# A minibinder for a Flavobacteriales peptidyl-prolyl cis-trans isomerase

The binder covers a mixed surface on this isomerase: a helical stretch bearing aromatic and aliphatic side chains, and neighbouring loops rich in aspartate and lysine.

Target sequence: MSCNRNSQQAHPPVGGVLSKNDLDVSKERMKNLNIIERKHMQDWINAQPVKFYPTQLNYWTNAENFDKRERRQDNTLISYSYELYDFDQTKIYDAPFERRDAKFGHFDELKAVENALRFIHDGEEVTLLVPSSLAYGTYGDEKKIDNDIPLIIKLKAL

Starting binder, 65 residues: QSAIFETFLAIYRKLAKDTPEEELDKKLRKYFKEYVKEKGIDPKENDYFVFINAKSYIKRKLKEE

A model of the two together, with the target as the first chain:
């Protein structure tokens, strides 16, 4: 599966129509957008009645010490489903995204989901708060998810 | 929420008739701030994300046309 699902800061054509100076300006704008996004995500988190904990990959989850758990190994199987919400807590798609018997190391997924699947326990449901760069990034999904949209992902191990 | 998004769509269409595209976001953001001050929004909601999602709604609706 494609390795360019998301998570790249920007995709300017290096050496294309952009000058070096234009590329530097574009990188600074993307950095500023990410800072603003994180600030507002933190404000949203601080307003919630439940706690969320940062992970090393820079998404948050409602499970404390989530990425300190034992990591599932390559070539083991996992079945899972997830639902996507925006930060107004509106569900984006009616049907969940599901995958059965996915083999670690051999499938593509959103970076935050792929990382979280390594640590989720069987039957557990966790909520992920995902910066746009760890979701569909600067291009969105070309359907209902626009450019630079952070997501709330309710992930379940089946 | 759909009512506020439809209101934003109507305002966007009115502004787009005589506002350069590079200034539309600034004017729409100003309208949003005035709207929140006057009408309010659900206190549990985050103003930044309501505005972001309203813009996403507008962009999607314009593509359907």
């Amino acid at each position: 599966m494609s390795c360019n699902r998301n998570s790249q800061q920007a995709h300017p054509p290096v050496g294309g129509v952009l000058s070096k100076n234009d590329l530097d300006v574009s990188k600074e704008r993307m950095k500023n957008l990410n800072i603003i996004e994180r600030k507002h995500m933190q404000d949203w988190i601080n307003a919630q009645p439940v706690k969320f904990y940062p992970t090393q990959l820079n998404y948050w989850t409602n499970a404390e010490n989530f990425d300190k758990r034992e990591r599932r190994q390559d070539n083991t199987l996992i079945s899972y489903s997830y639902e996507l919400y925006d930060f107004d807590q509106t569900k984006i798609y009616d049907a969940p995204f599901e995958r059965r018997d996915a083999k670690f190391g051999h499938f593509d997924e959103l970076k935050a989901v792929e990382n979280a699947l390594r640590f989720i326990h069987d039957g557990e449901e966790v909520t992920l708060l995902v910066p746009s760069s760890l979701a569909y990034g600067t291009y969105g999904d070309e359907k209902k998810i626009d450019n630079d949209i952070p997501l709330i992902i309710k992930l379940k191990a089946l | 929420q759909s009512a506020i998004f439809e209101t934003f769509l109507a305002i966007y269409r009115k502004l787009a008739k005589d506002t350069p595209e590079e200034e539309l976001d600034k004017k729409l953001r100003k309208y949003f701030k005035e709207y929140v001050k006057e009408k309010g929004i659900d206190p549990k909601e985050n103003d930044y994300f309501v505005f972001i999602n309203a813009k996403s709604y507008i962009k999607r609706k314009l593509k359907e046309e």

All structures and changes in binding described here are predicted, not measured.

At the start, the binder's third helix makes the main contacts. Its Tyr48 lies against target Ile36 and His40, and its Phe49 sits among target His40, Met41, Trp44, Phe87 and Pro150. Binder Asn53 and the Val50 backbone hydrogen-bond to target Asp88, while binder Lys59 forms a salt bridge with target Asp146.

Each variant changes the binder and is compared with the parent sequence, the best design so far.

## Phenylalanine 49 to methionine, asparagine 53 to alanine

Predicted binding with these changes worsens sharply. They remove a ring from the target's hydrophobic patch and an amide that bonds to target Asp88. No reliable pose emerges, and either loss could be responsible.

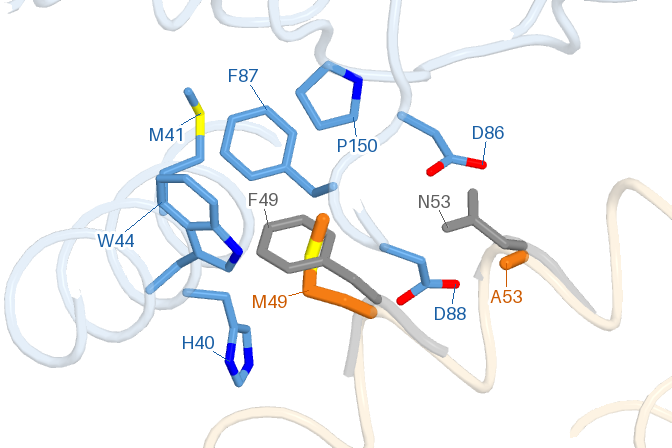
Phenylalanine 49 to methionine and asparagine 53 to alanine, overlaid on the parent pose near target Trp44 and Asp88 (old side chains gray, new orange, target blue). These views use one predicted model apiece and draw its polar contacts as dashes; the text follows the consensus of the predictions, so the two can differ.

## Glutamine 1 to asparagine, phenylalanine 5 to leucine

With this pair, the complex is expected to form far less readily. Both original residues, at the binder's amino end, only graze target Asp88, so their contacts do not explain why the variant cannot be placed confidently.

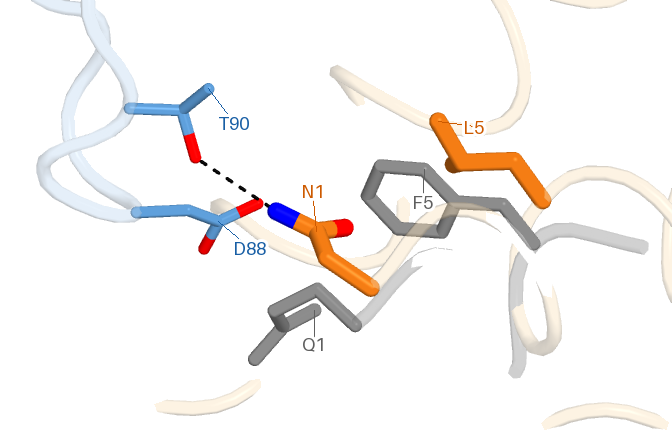
Glutamine 1 to asparagine and phenylalanine 5 to leucine, near target Asp88 and Thr90.

## Tyrosine 48 to histidine, phenylalanine 49 to glutamine

Modelled target engagement is greatly reduced, with no dependable pose. Smaller, more polar side chains probably cover target Ile36, Met41 and Trp44 less well than the original rings.

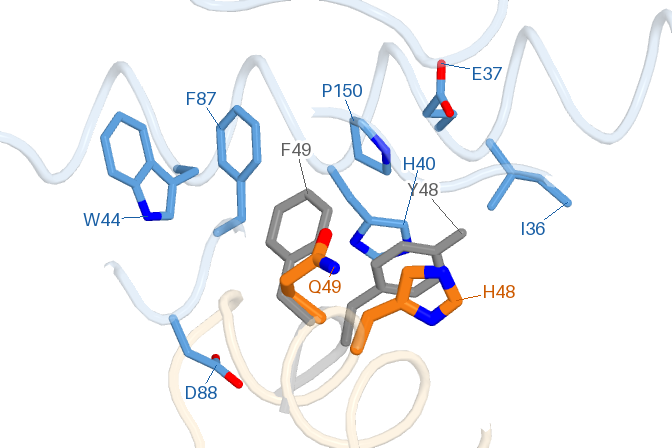
Tyrosine 48 to histidine and phenylalanine 49 to glutamine, overlaid near target Ile36 and His40.

## Phenylalanine 5 to tyrosine, phenylalanine 49 to proline

Computed binding becomes much worse, and the pose is uncertain. Binder position 5, which only brushes target Asp88, gains a hydroxyl. Proline removes the Phe49 ring and, lacking a backbone amide hydrogen, may also disturb the third helix.

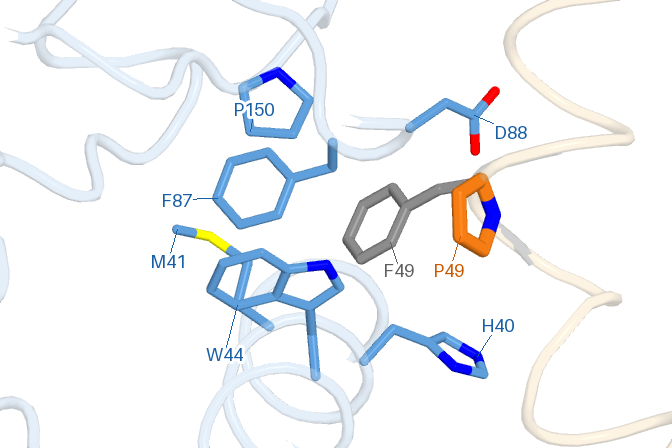
Phenylalanine 49 to proline, overlaid near target Trp44 and Phe87.

## Leucine 24 to lysine, phenylalanine 49 to leucine

This complex is predicted to form far less readily, and no clear pose results. Leucine keeps position 49 hydrophobic but may not fill the space beside target Trp44. Binder Leu24, in the second helix, has no lasting target contact, though it could support the fold.

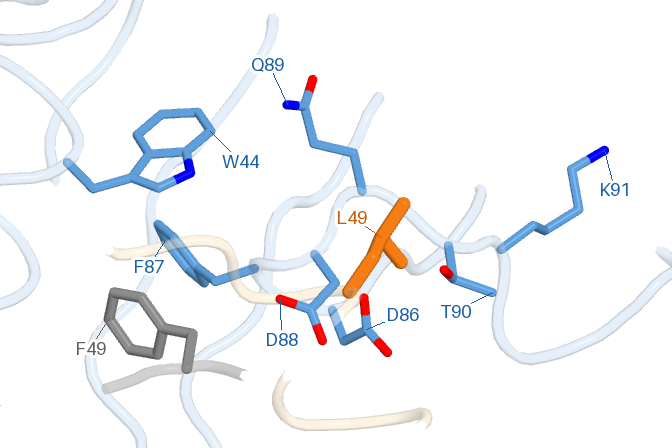
Phenylalanine 49 to leucine, overlaid near target Trp44 and Phe87.

## Valine 50 to leucine, isoleucine 52 to leucine

Predicted engagement drops steeply. In the parent sequence, Val50 bonds to target Asp88 through its backbone, and Ile52 just reaches target Ile149. Altered branching may upset packing around the third helix, but there is no trustworthy pose to confirm this.

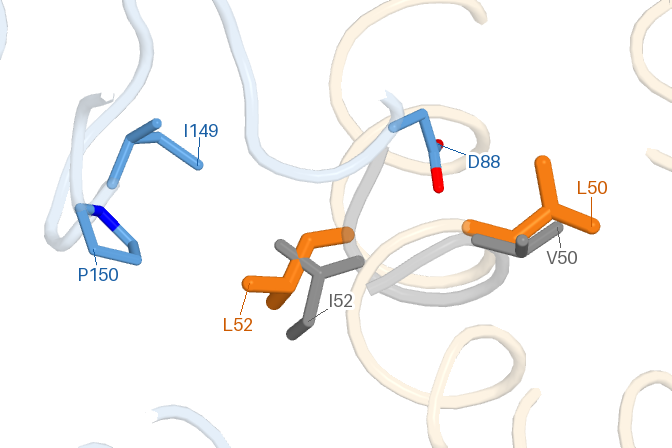
Valine 50 and isoleucine 52 to leucine, near target Asp88 and Ile149.

## Phenylalanine 49 to leucine, asparagine 53 to glutamine

Modelled binding worsens greatly, leaving the pose unresolved. Both changes preserve general chemistry, which suggests that shape matters at the hydrophobic patch, beside target Asp88, or both.

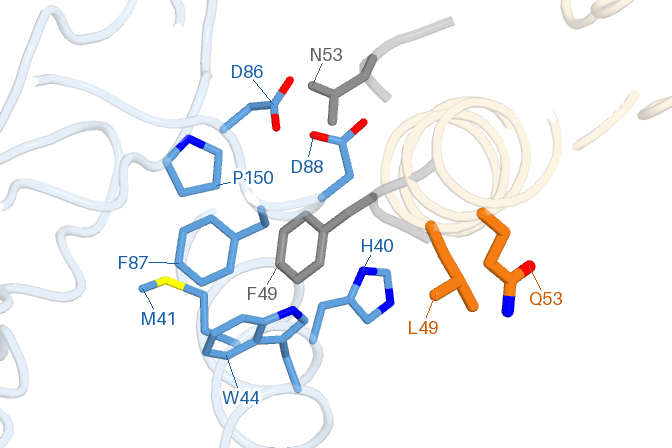
Phenylalanine 49 to leucine and asparagine 53 to glutamine, near target Phe87 and Asp88.

## Tyrosine 48 to asparagine, phenylalanine 49 to tyrosine

After these changes, the complex is expected to form much less readily. No convincing pose appears. Asparagine may leave target Ile36 uncovered, while the added hydroxyl at binder position 49 could be costly to bury.

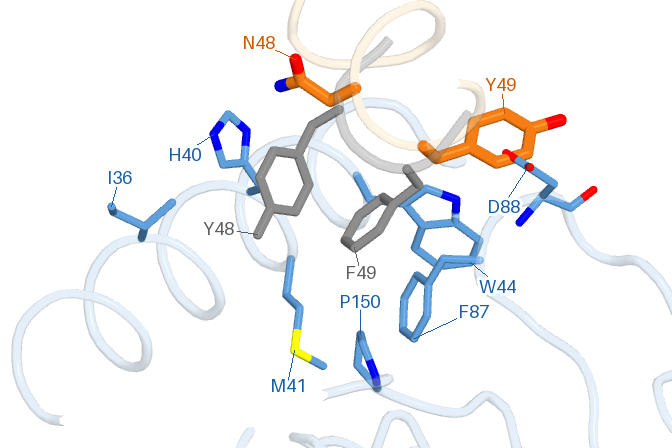
Tyrosine 48 to asparagine and phenylalanine 49 to tyrosine, overlaid near target Ile36 and Trp44.

## Phenylalanine 49 to glycine, lysine 59 to asparagine

Computed engagement falls far below that of the parent sequence, with no reliable placement. Glycine offers the hydrophobic patch no side chain and tends to loosen helices, and neutral asparagine cannot form the salt bridge to target Asp146.

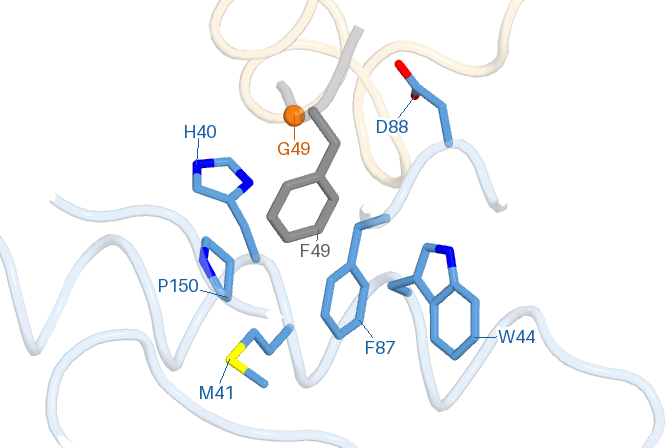
Phenylalanine 49 to glycine, overlaid near target Met41 and Trp44.

## Glutamate 45 to proline, lysine 59 to phenylalanine

Predicted binding improves greatly. Binder Phe59 trades the salt bridge for broader packing against target Lys144, Ile145 and Asp146, whose carbon atoms plausibly suit a ring. Position 45 has no lasting contact before or after, though proline may stiffen its loop.

The binder also shifts. Its Tyr12 now bonds to target Asp146, and its Tyr35 and Lys39 to target Asp88. Meanwhile, binder Phe49 leaves target Pro150, and binder Asn53 loses its bond to target Asp88 and its contact with Asp86. Neither change can be credited alone, and both enter the parent sequence.

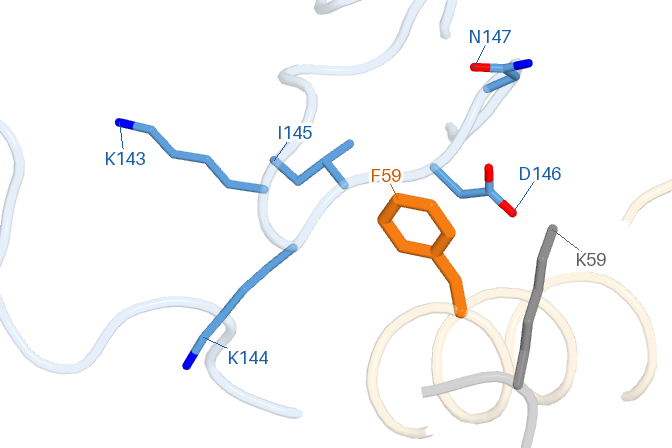
Lysine 59 to phenylalanine, near target Lys144, Ile145 and Asp146.

## Asparagine 46 to tyrosine, lysine 55 to methionine

The modelled complex forms far less readily. Methionine loses the salt bridge to target Asp146 and the hydrogen bond to the target Asn147 backbone, a likely cause. Binder loop position 46 also loses its faint contact with target Met1, and the pose moves.

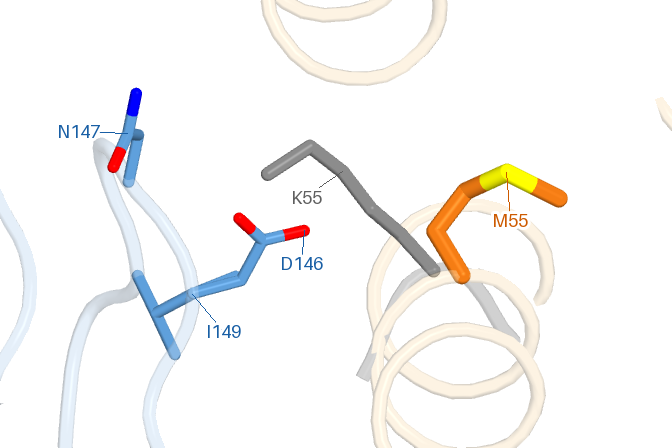
Lysine 55 to methionine, near target Asp146 and Asn147.

## Lysine 39 to histidine, asparagine 46 to serine

Expected engagement is reduced. Binder Lys39, in the second helix, pairs with target Asp88 and hydrogen-bonds to Thr90, whereas the shorter, mostly neutral histidine scarcely reaches them. Binder Ser46 grazes target His40. The shifted pose adds contacts with target Asp86 and Phe87, apparently without compensating.

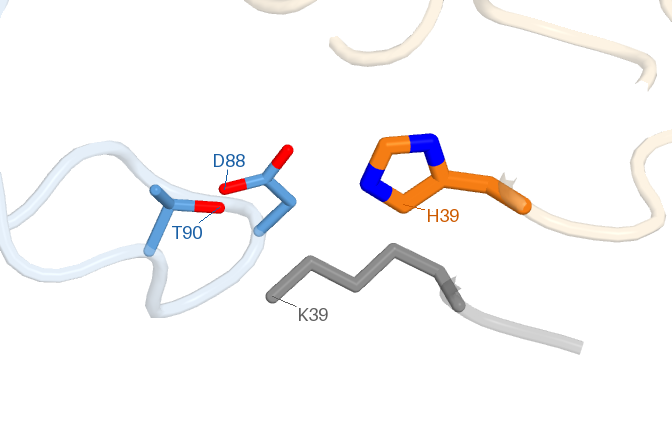
Lysine 39 to histidine, near target Asp88 and Thr90.

## Tyrosine 48 to asparagine, arginine 60 to tyrosine

Computed binding worsens sharply, and the pose becomes uncertain. Binder Tyr48 covers target Ile36, Glu37 and His40, while binder Arg60 pairs with target Asp86 and bonds to the Lys144 backbone. Replacing both probably loosens the third helix at each end.

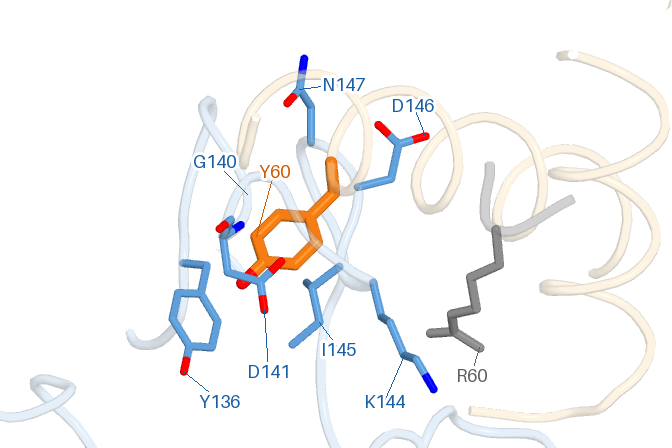
Arginine 60 to tyrosine, overlaid near target Lys144 and Ile145.

## Proline 45 to alanine, phenylalanine 59 to tryptophan

The complex is predicted to form much less readily. Tryptophan keeps contact with target Asp146 and bonds to the Lys143 backbone, but leaves Lys144 and Ile145. The binder shifts, regaining target Pro150 but losing the polar links from its own Tyr12, Tyr35 and Lys39. The ring may be too large, or Ala45, still out of contact, may relax the binder's loop.

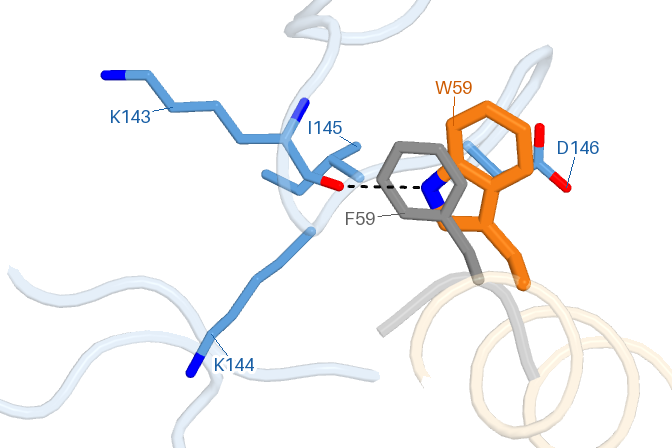
Phenylalanine 59 to tryptophan, near target Lys143 and Asp146.

## Glutamate 21 to serine, asparagine 53 to alanine

Modelled engagement is improved. Binder Ala53 gives up a hydrogen bond to the target Phe87 backbone but still rests against Asp88, and loop position 21 remains without lasting contact. As the binder resettles, its Leu15 and Lys17 bond to target Asn147 and Thr138 respectively, while its Tyr12, Lys55 and Lys63 lose hydrogen bonds. The smaller alanine may permit this fit. Both changes join the parent sequence.

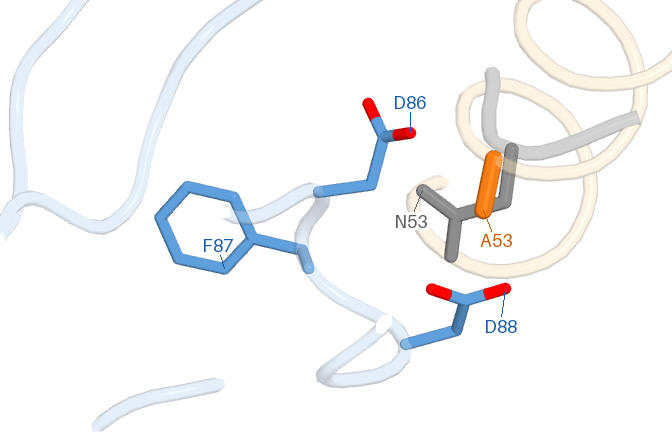
Asparagine 53 to alanine, near target Phe87 and Asp88.

## Serine 2 to glutamate, leucine 24 to arginine

Predicted binding worsens. Neither position contacts the target steadily, before or after. Binder Phe49 loses contact with target Glu37, but the contacts offer no direct explanation.

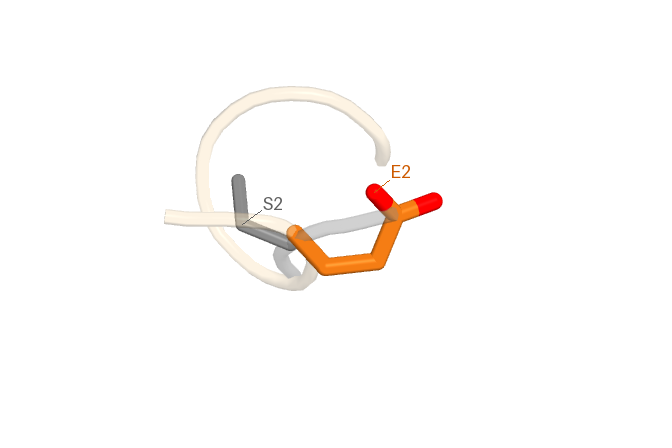
Serine 2 to glutamate, with no target residue close enough to draw.

## Tyrosine 48 to glutamine, alanine 53 to asparagine

With this pair, the complex is expected to form less readily. Binder Gln48 keeps target His40 but loses Ile36, and binder Asn53 adds contact with target Phe87. Binder Phe49 and Ile52 lose target Glu37 and Pro150 respectively, so poorer packing overall is a plausible cause.

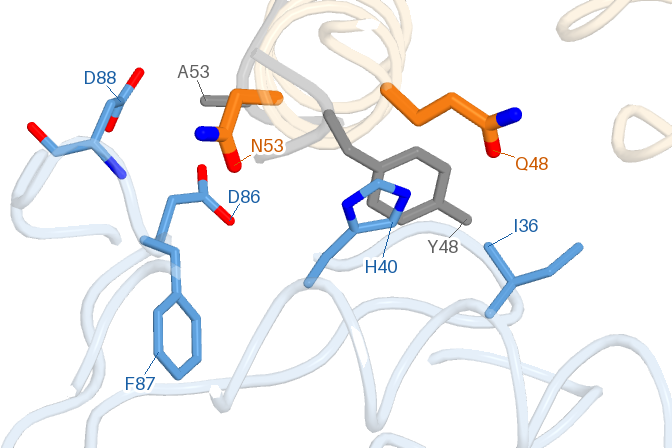
Tyrosine 48 to glutamine and alanine 53 to asparagine, near target His40 and Asp88.

## What this target wants from a binder

The best design carries glutamate 21 to serine, glutamate 45 to proline, asparagine 53 to alanine and lysine 59 to phenylalanine. It is predicted to bind far better than the start, with a confidently modelled interface.

Final sequence: QSAIFETFLAIYRKLAKDTPSEELDKKLRKYFKEYVKEKGIDPKPNDYFVFIAAKSYIFRKLKEE

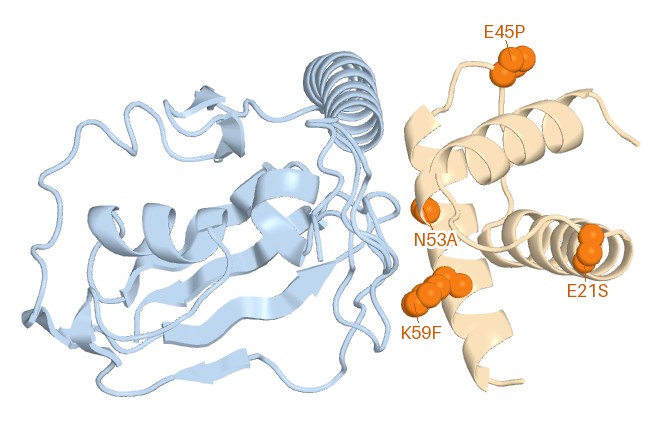
The final complex, with the target pale blue, the binder pale orange and changed side chains as orange spheres.

The predictions favor aromatic packing along the binder's third helix: Tyr48 against target Ile36 and His40, Phe49 in the patch around target Trp44 and Phe87, and Phe59 along target Lys144 to Asp146. They also favor positive partners for the target's aspartates, with binder Lys39, Lys55 and Arg60 meeting Asp88, Asp146 and Asp86 respectively, supported by hydrogen bonds from binder Tyr35 and Ser56. A small Ala53 and a loop Pro45 suit this arrangement.

They disfavor replacing binder Tyr48 or Phe49, enlarging Phe59 to tryptophan, removing those positive charges, or putting a positive charge in place of Leu24. Because every variant carries two changes, each preference at a single position remains an inference.